Mutating a minibinder against the protease Prp

The target is the ribosomal processing cysteine protease Prp from Tissierella, or possibly one domain of it.

Target sequence: MIKIKLFSDSLGNIKSYDIKGHANFAPFGEDIVCAAISVLSQTTLMGLVEVLQLQRNEIFYKIDEDTGYLNVELKNVKNERVLEKTQILLQTFKLGIESIRENYPGNVKIEYRRCDR

Starting binder sequence: GKSPREQAAEVIVENALQLFAAALAMSGRSKAEQRRLLREWAEIQREILRSFGPEVLRSLDRMVDRVLERIQ

The predicted pose of the binder on its target:
Amino acid sequence: MIKIKLFSDSLGNIKSYDIKGHANFAPFGEDIVCAAISVLSQTTLMGLVEVLQLQRNEIFYKIDEDTGYLNVELKNVKNERVLEKTQILLQTFKLGIESIRENYPGNVKIEYRRCDR
Amino acid sequence: GKSPREQAAEVIVENALQLFAAALAMSGRSKAEQRRLLREWAEIQREILRSFGPEVLRSLDRMVDRVLERIQ
């Protein structure tokens, strides 16, 4: 069971996601559901950090490969055009994990949370 | 033929590639930088998908090459 939390503000902007629950020390890529979520989440993170070049005060992320934990959080993204571009990535990530859950409902749980930031 | 598992992996990585390529196109970065980032992205996907076998990895490489050609 992979557990994903999506945190959104009152305007519907996704501000954070975290992923847990697929961590065992085994050769990576043995589980199609785990591989799918890894592909989408790493693509989203690389898009935010490397392509959009969010600065250190605009994004926080933590990866724990031992536990299979990933947390990504937007902070202080003041430029509205940059924020809009982040939502293209993050909203597409949301659609992708919802599609995986639809096809593998026993393997993925998604929680939708509200944040005030 | 490809197994259903291999077909699913290819669909997943193709969709992620389309997203990443769209992000590169919107970025304002130079063509050289876009190609470099796409290659780095591809290396990450190869690591994630390594155990899915050589046919999936070859499909990934072909997809990436097509996008690289369009970035030129």

Every structure and outcome here is a computed view of the interface, not a laboratory measurement.

The first candidate has phenylalanine in place of Leu24, which lies in the binder's first helix and packs against target Val51. Given this mutation, the binder is predicted to bind far worse than its parent, the best design so far. No reliable bound structure emerges. A rigid, flat ring may fit against Val51 less well than leucine does.

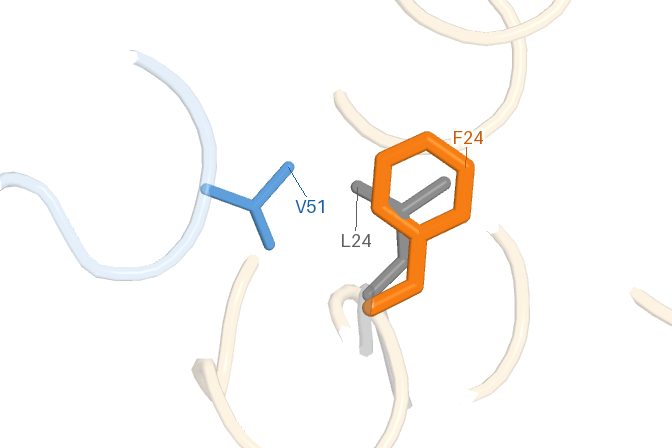
Phenylalanine in place of Leu24 near target Val51, with the old side chain gray, the new one orange and target residues blue. Here and below, any dashes link polar atoms that lie close in one sampled model; some don't hold up in repeat predictions, and the text doesn't count them.

The next candidate changes the second helix, with lysine in place of Leu37 and tyrosine in place of Phe52. Leu37 grazes target Met46, Glu50 and Val51, while Phe52 rests on target Ile32 and Ala35. With these mutations, the binder is expected to bind far less avidly. The complex cannot be modelled with confidence. Both changes bring polar groups to largely nonpolar surfaces, and either could be responsible.

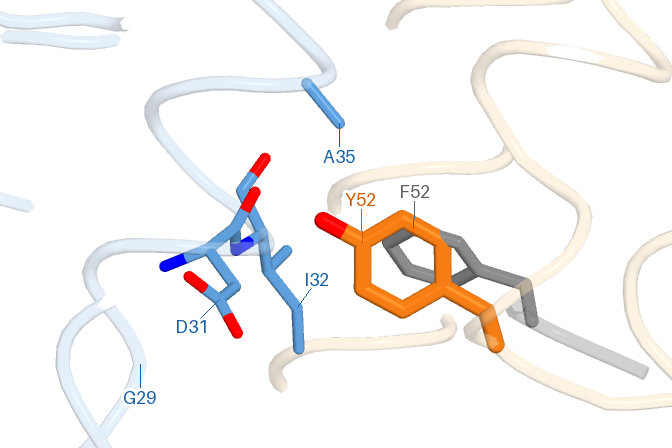
Tyrosine in place of Phe52, with target Gly29, Asp31, Ile32 and Ala35.

Now consider leucine in place of Ala22, a first-helix residue with no steady target contact. Predicted affinity improves, and this candidate becomes the parent. Leu22 just reaches target Ile88, while binder Arg29 loses a hydrogen bond to target Gln53. The longer side chain probably extends the hydrophobic interface, although so light a contact is only a partial explanation.

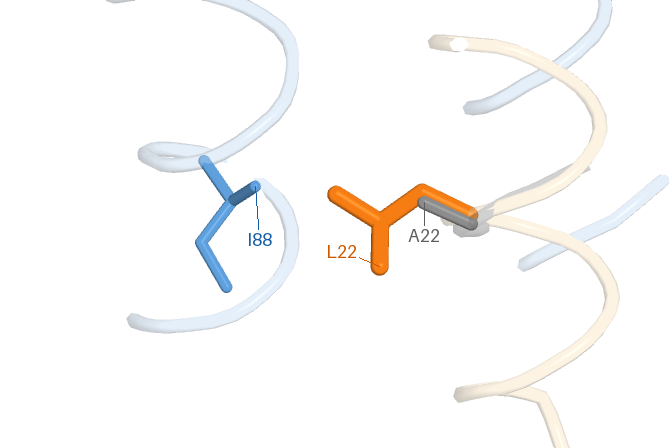
Leucine in place of Ala22, with target Ile88.

Another candidate carries tyrosine in place of Gln45, which brushes target Val39 and Thr43 from the second helix. The computed verdict on binding is a large decline. No dependable binding position is found. There may be too little room here for an aromatic ring, since a lightly touching residue need not have empty space beside it.

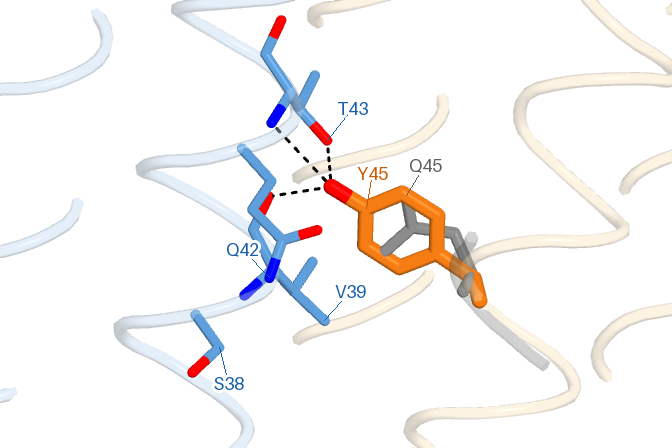
Tyrosine in place of Gln45, with target Ser38, Val39, Gln42 and Thr43.

Next, the first helix receives asparagine in place of both Ala16, which packs on target Thr43, and Leu24, which packs on target Val51. The binder is now predicted to bind much less readily. Its placement on the target becomes uncertain. Burying an amide without hydrogen-bond partners is costly, and that could apply at either site.

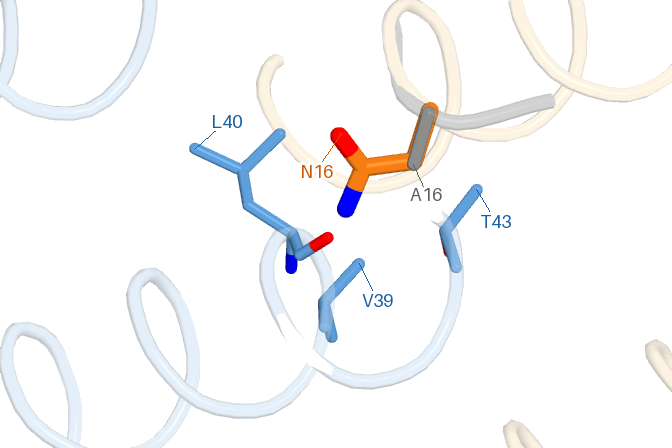
Asparagine in place of Ala16, with the variant laid onto the earlier design's pose beside target Val39, Leu40 and Thr43.

The following candidate has glutamate in place of Phe20, whose ring lies against target Thr43, Met46 and Val51 from the first helix. In predicted binding, it is far inferior to the parent. No convincing complex forms in the calculation. The likely reason is that a carboxylate must shed water to enter this mostly nonpolar patch and gains little in return.

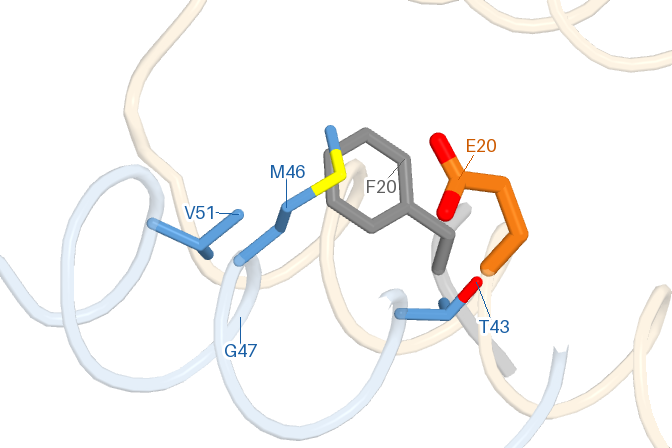
Glutamate in place of Phe20, with target Thr43, Met46, Gly47 and Val51.

Now take phenylalanine in place of Ala16, the small residue against target Thr43. If the binder is given this mutation alone, it is expected to bind far worse. Again there is no trustworthy bound structure. Since phenylalanine is nonpolar, the trouble is probably bulk: the first helix seems to pass too close to the target to admit a ring.

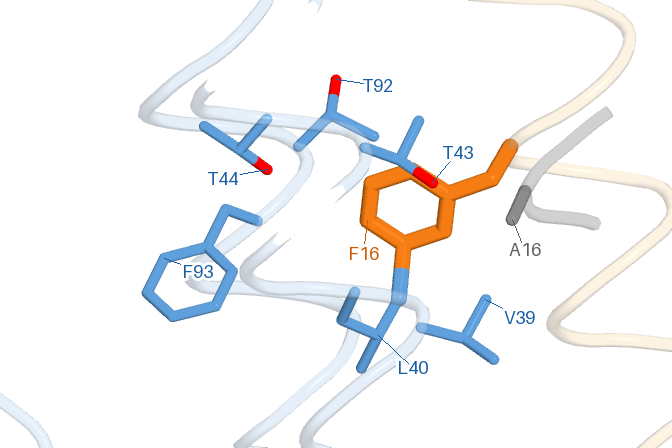
Phenylalanine in place of Ala16, with target Val39, Leu40, Thr43, Thr44, Thr92 and Phe93.

The next candidate combines glutamine in place of Leu37 with valine in place of Ile44, both in the second helix. In the parent, Leu37 packs on target Val51, and Ile44 skims target Gln42 and Met46. With this pair, the binder is predicted to bind far less avidly. Gln37 hydrogen-bonds to the backbone of target Glu50, Val44 packs on target Met46, and binder Arg29 regains its bond to target Gln53. However, Val51 loses its leucine partner, and binder Glu40 comes close to the like-charged target Glu50. These costs plausibly outweigh the new bonds.

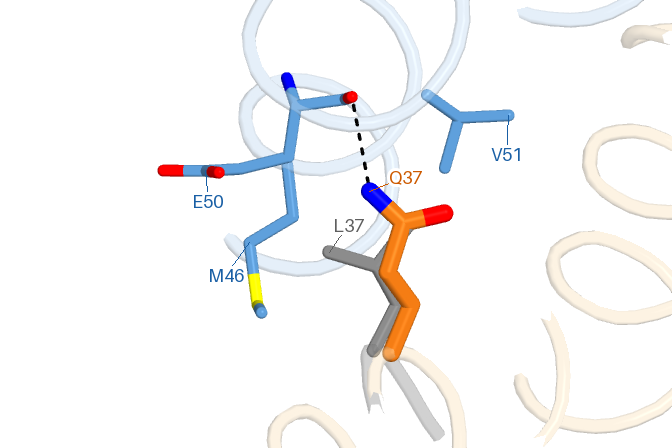
Glutamine in place of Leu37, with target Met46, Glu50 and Val51.

Consider alanine in place of Val11, a first-helix residue that makes no lasting contact with the target. Computed affinity rises, and the mutation is carried forward. Ala11 makes no lasting contact either, so the interface does not explain the result. Alanine favors helices more than valine does and may steady the binder's fold.

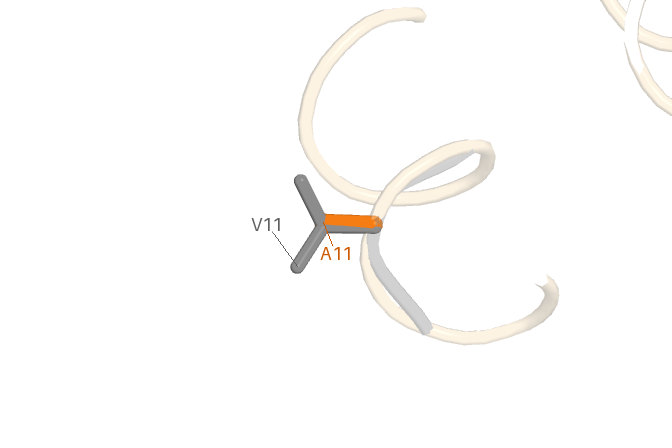
Alanine in place of Val11, with no target residue close enough to be drawn.

The following candidate has glycine in place of Ala16 and serine in place of Glu40. Ala16 packs on target Thr43, and Glu40, in the second helix, lightly touches target Met46. The predicted verdict is improved binding, and both mutations join the parent. Gly16 only grazes target Val39 and Thr43, and Ser40 still brushes Met46. Elsewhere, binder Ile12, Leu19 and Met26 gain packing on target Ala35, Thr43 and Leu89, respectively. Glycine may let the helix settle closer, while serine removes a negative charge near target Glu50; their contributions cannot be separated.

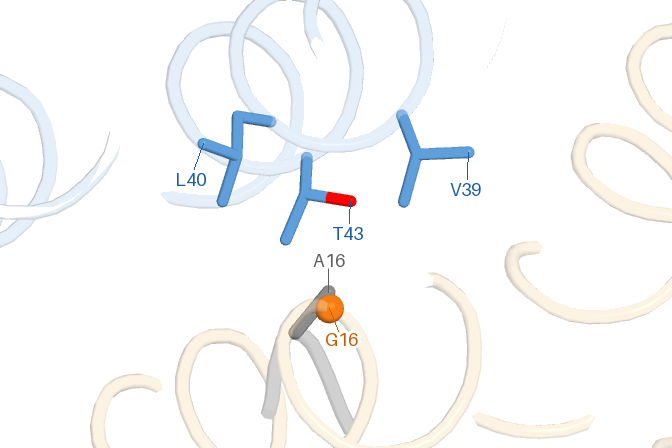
Glycine in place of Ala16, with target Val39, Leu40 and Thr43.

In the loop between the binder's helices, a candidate has aspartate in place of Gly28 and glutamine in place of Arg29. Gly28 has no steady target contact, whereas Arg29 hydrogen-bonds to the backbone of target Glu50 and Val51 and leans on target Gln53. The binder is now expected to bind more readily, and this candidate becomes the parent. Gln29 keeps both backbone bonds, and Asp28 just touches target Lys85. Binder Ser27 gains packing on Val51, while binder Ile48 loses it on target Gln42. Attraction to the lysine or a better-seated loop could explain the gain.

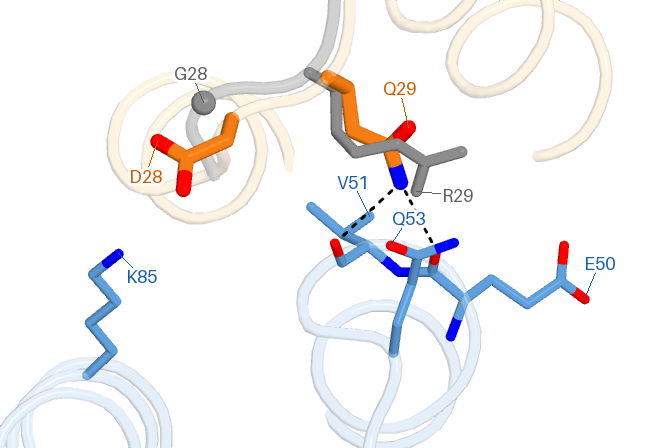
Glutamine in place of Arg29 and aspartate in place of Gly28, with target Glu50, Val51, Gln53 and Lys85.

Next come asparagine in place of Arg5, early in the first helix, and valine in place of Ile44. The old residues barely reach target Ile32 and Met46, respectively. In predicted binding, this candidate is on par with the parent, which is retained. Asn5 still grazes Ile32, and Val44 packs on Met46. Binder Ile48 recovers target Gln42, but binder Ile12 loses target Ala35. Valine thus appears tolerable at position 44, which points to Gln37 as the likelier cause of the earlier decline.

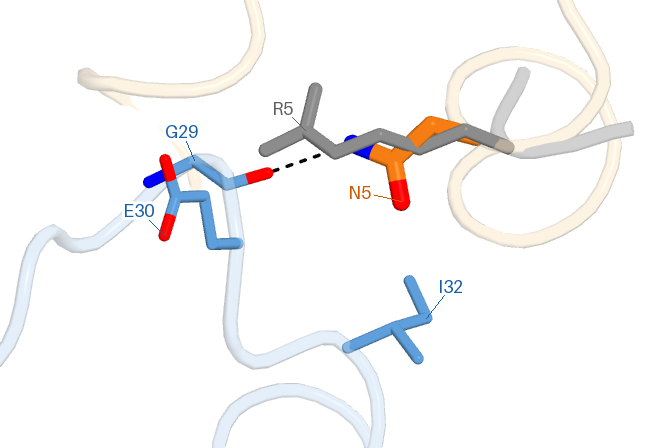
Asparagine in place of Arg5, with target Gly29, Glu30 and Ile32.

Another candidate has glutamine in place of Ser51, a second-helix residue with no steady target contact in the parent. Given this mutation, the binder is predicted to bind about the same, so the parent stands. Gln51 just reaches target Asp31. A glancing polar contact at the rim probably offers little that water does not.

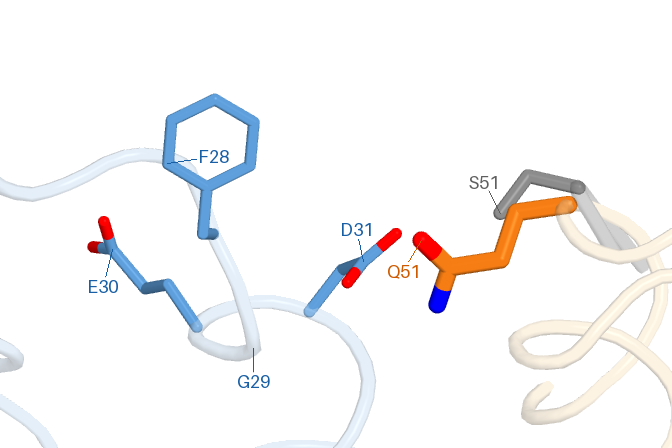
Glutamine in place of Ser51, with target Phe28, Gly29, Glu30 and Asp31.

Now consider asparagine in place of Gly16 together with glutamate in place of Leu19, one helical turn along. Gly16 skims target Val39 and Thr43, and Leu19 packs on target Thr43 and Thr92. With these mutations, the binder is expected to bind far less avidly. Asn16 presses on target Val39 and Leu40, and Glu19 keeps only Thr92. Binder Ile44 gains target Gln42, but binder Ile12, Leu22 and Ala23 lose their packing on target Ala35, Ile88 and Leu89, respectively. Added bulk, buried charge or both seem to unseat the first helix.

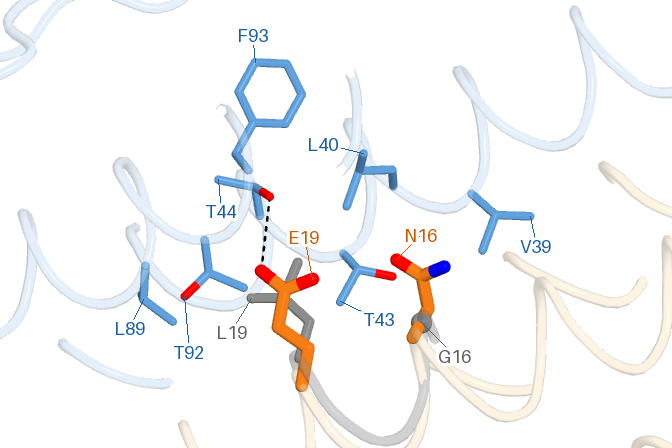
Glutamate in place of Leu19 and asparagine in place of Gly16, with target Val39, Leu40, Thr43, Thr44, Leu89, Thr92 and Phe93.

The next candidate has glutamate in place of Arg5, which grazes target Ile32, and leucine in place of Phe20, which covers target Thr43, Met46 and Val51. Predicted affinity is roughly maintained, and the parent is kept. Glu5 still grazes Ile32, and Leu20 only brushes Thr43 and Val51. Binder Leu19 gains packing on target Leu40 and Thr44, and binder Leu37 on Met46, perhaps compensating for the lost ring. Set beside the glutamate variant at position 20, this suggests that nonpolar character matters more there than aromaticity.

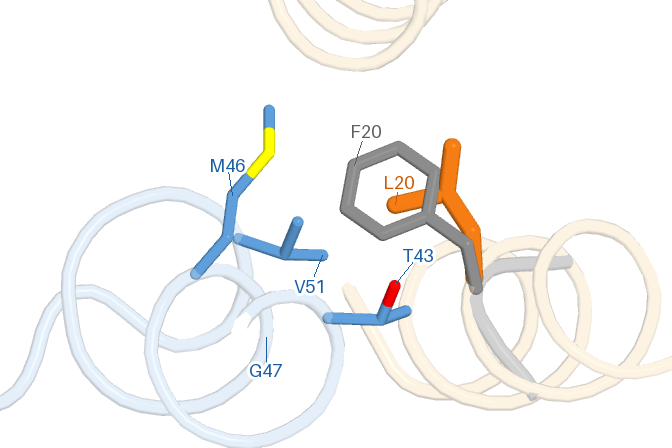
Leucine in place of Phe20, with target Thr43, Met46, Gly47 and Val51.

Now take tryptophan in place of Leu24, the partner of target Val51. The computed verdict is worse binding, and the parent is unchanged. Trp24 still packs on Val51, and binder Leu19 gains target Leu40, so the contacts do not explain the decline. Both aromatics tried here fare worse than leucine, suggesting a preference for its shape. Size alone is an unlikely cause, since the smaller phenylalanine cost more, albeit in an earlier parent.

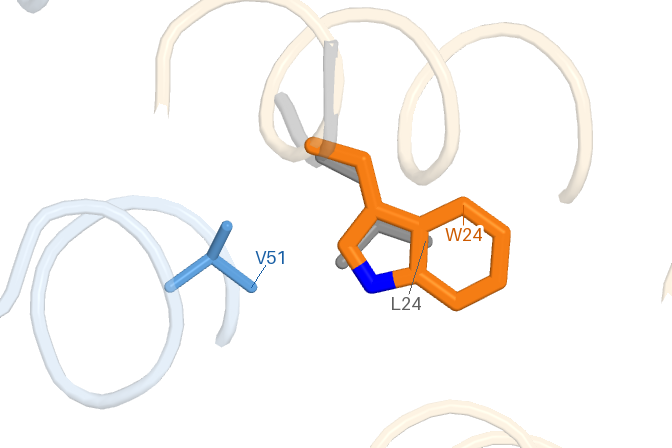
Tryptophan in place of Leu24, with target Val51.

The best design carries Ala11, Gly16, Leu22, Asp28, Gln29 and Ser40. Its interface is modelled with confidence, and it is predicted to bind far better than the starting binder.

Final binder sequence: GKSPREQAAEAIVENGLQLFALALAMSDQSKAEQRRLLRSWAEIQREILRSFGPEVLRSLDRMVDRVLERIQ

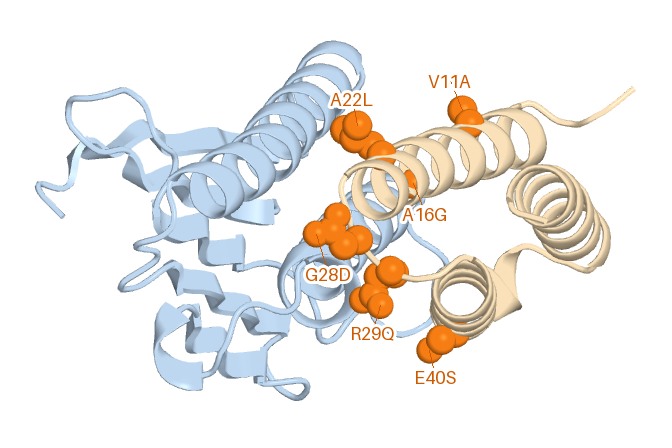
The whole final complex, with the target pale blue, the binder pale orange and the side chains that differ from the start as orange spheres.

The predictions favor a largely hydrophobic face against this target. At one end, binder Ala8, Ile12, Ile48 and Phe52 cover the patch formed by target Ile32, Ala35 and Val39. In the middle, binder Leu19, Phe20 and Trp41 gather around target Thr43, to which Trp41 also hydrogen-bonds. At the other end, binder Leu22, Ala23 and Met26 meet target Ile88 and Leu89, while binder Leu24 and Leu37 enclose target Val51. Further hydrogen bonds join the backbone of binder Met26 to target Lys85, and binder Gln29 to the backbone of target Glu50 and Val51.

Among the residues tried, the predictions favor glycine or alanine at binder position 16, phenylalanine or leucine at 20, and leucine at 19, 22, 24 and 37, although the evidence at 19 and 37 comes only from paired mutations. Binder positions 5, 44 and 51 appear tolerant. The changes to avoid are aromatic rings at 16, 24 and 45, polar or charged groups within the hydrophobic face, and probably negative charge beside target Glu50.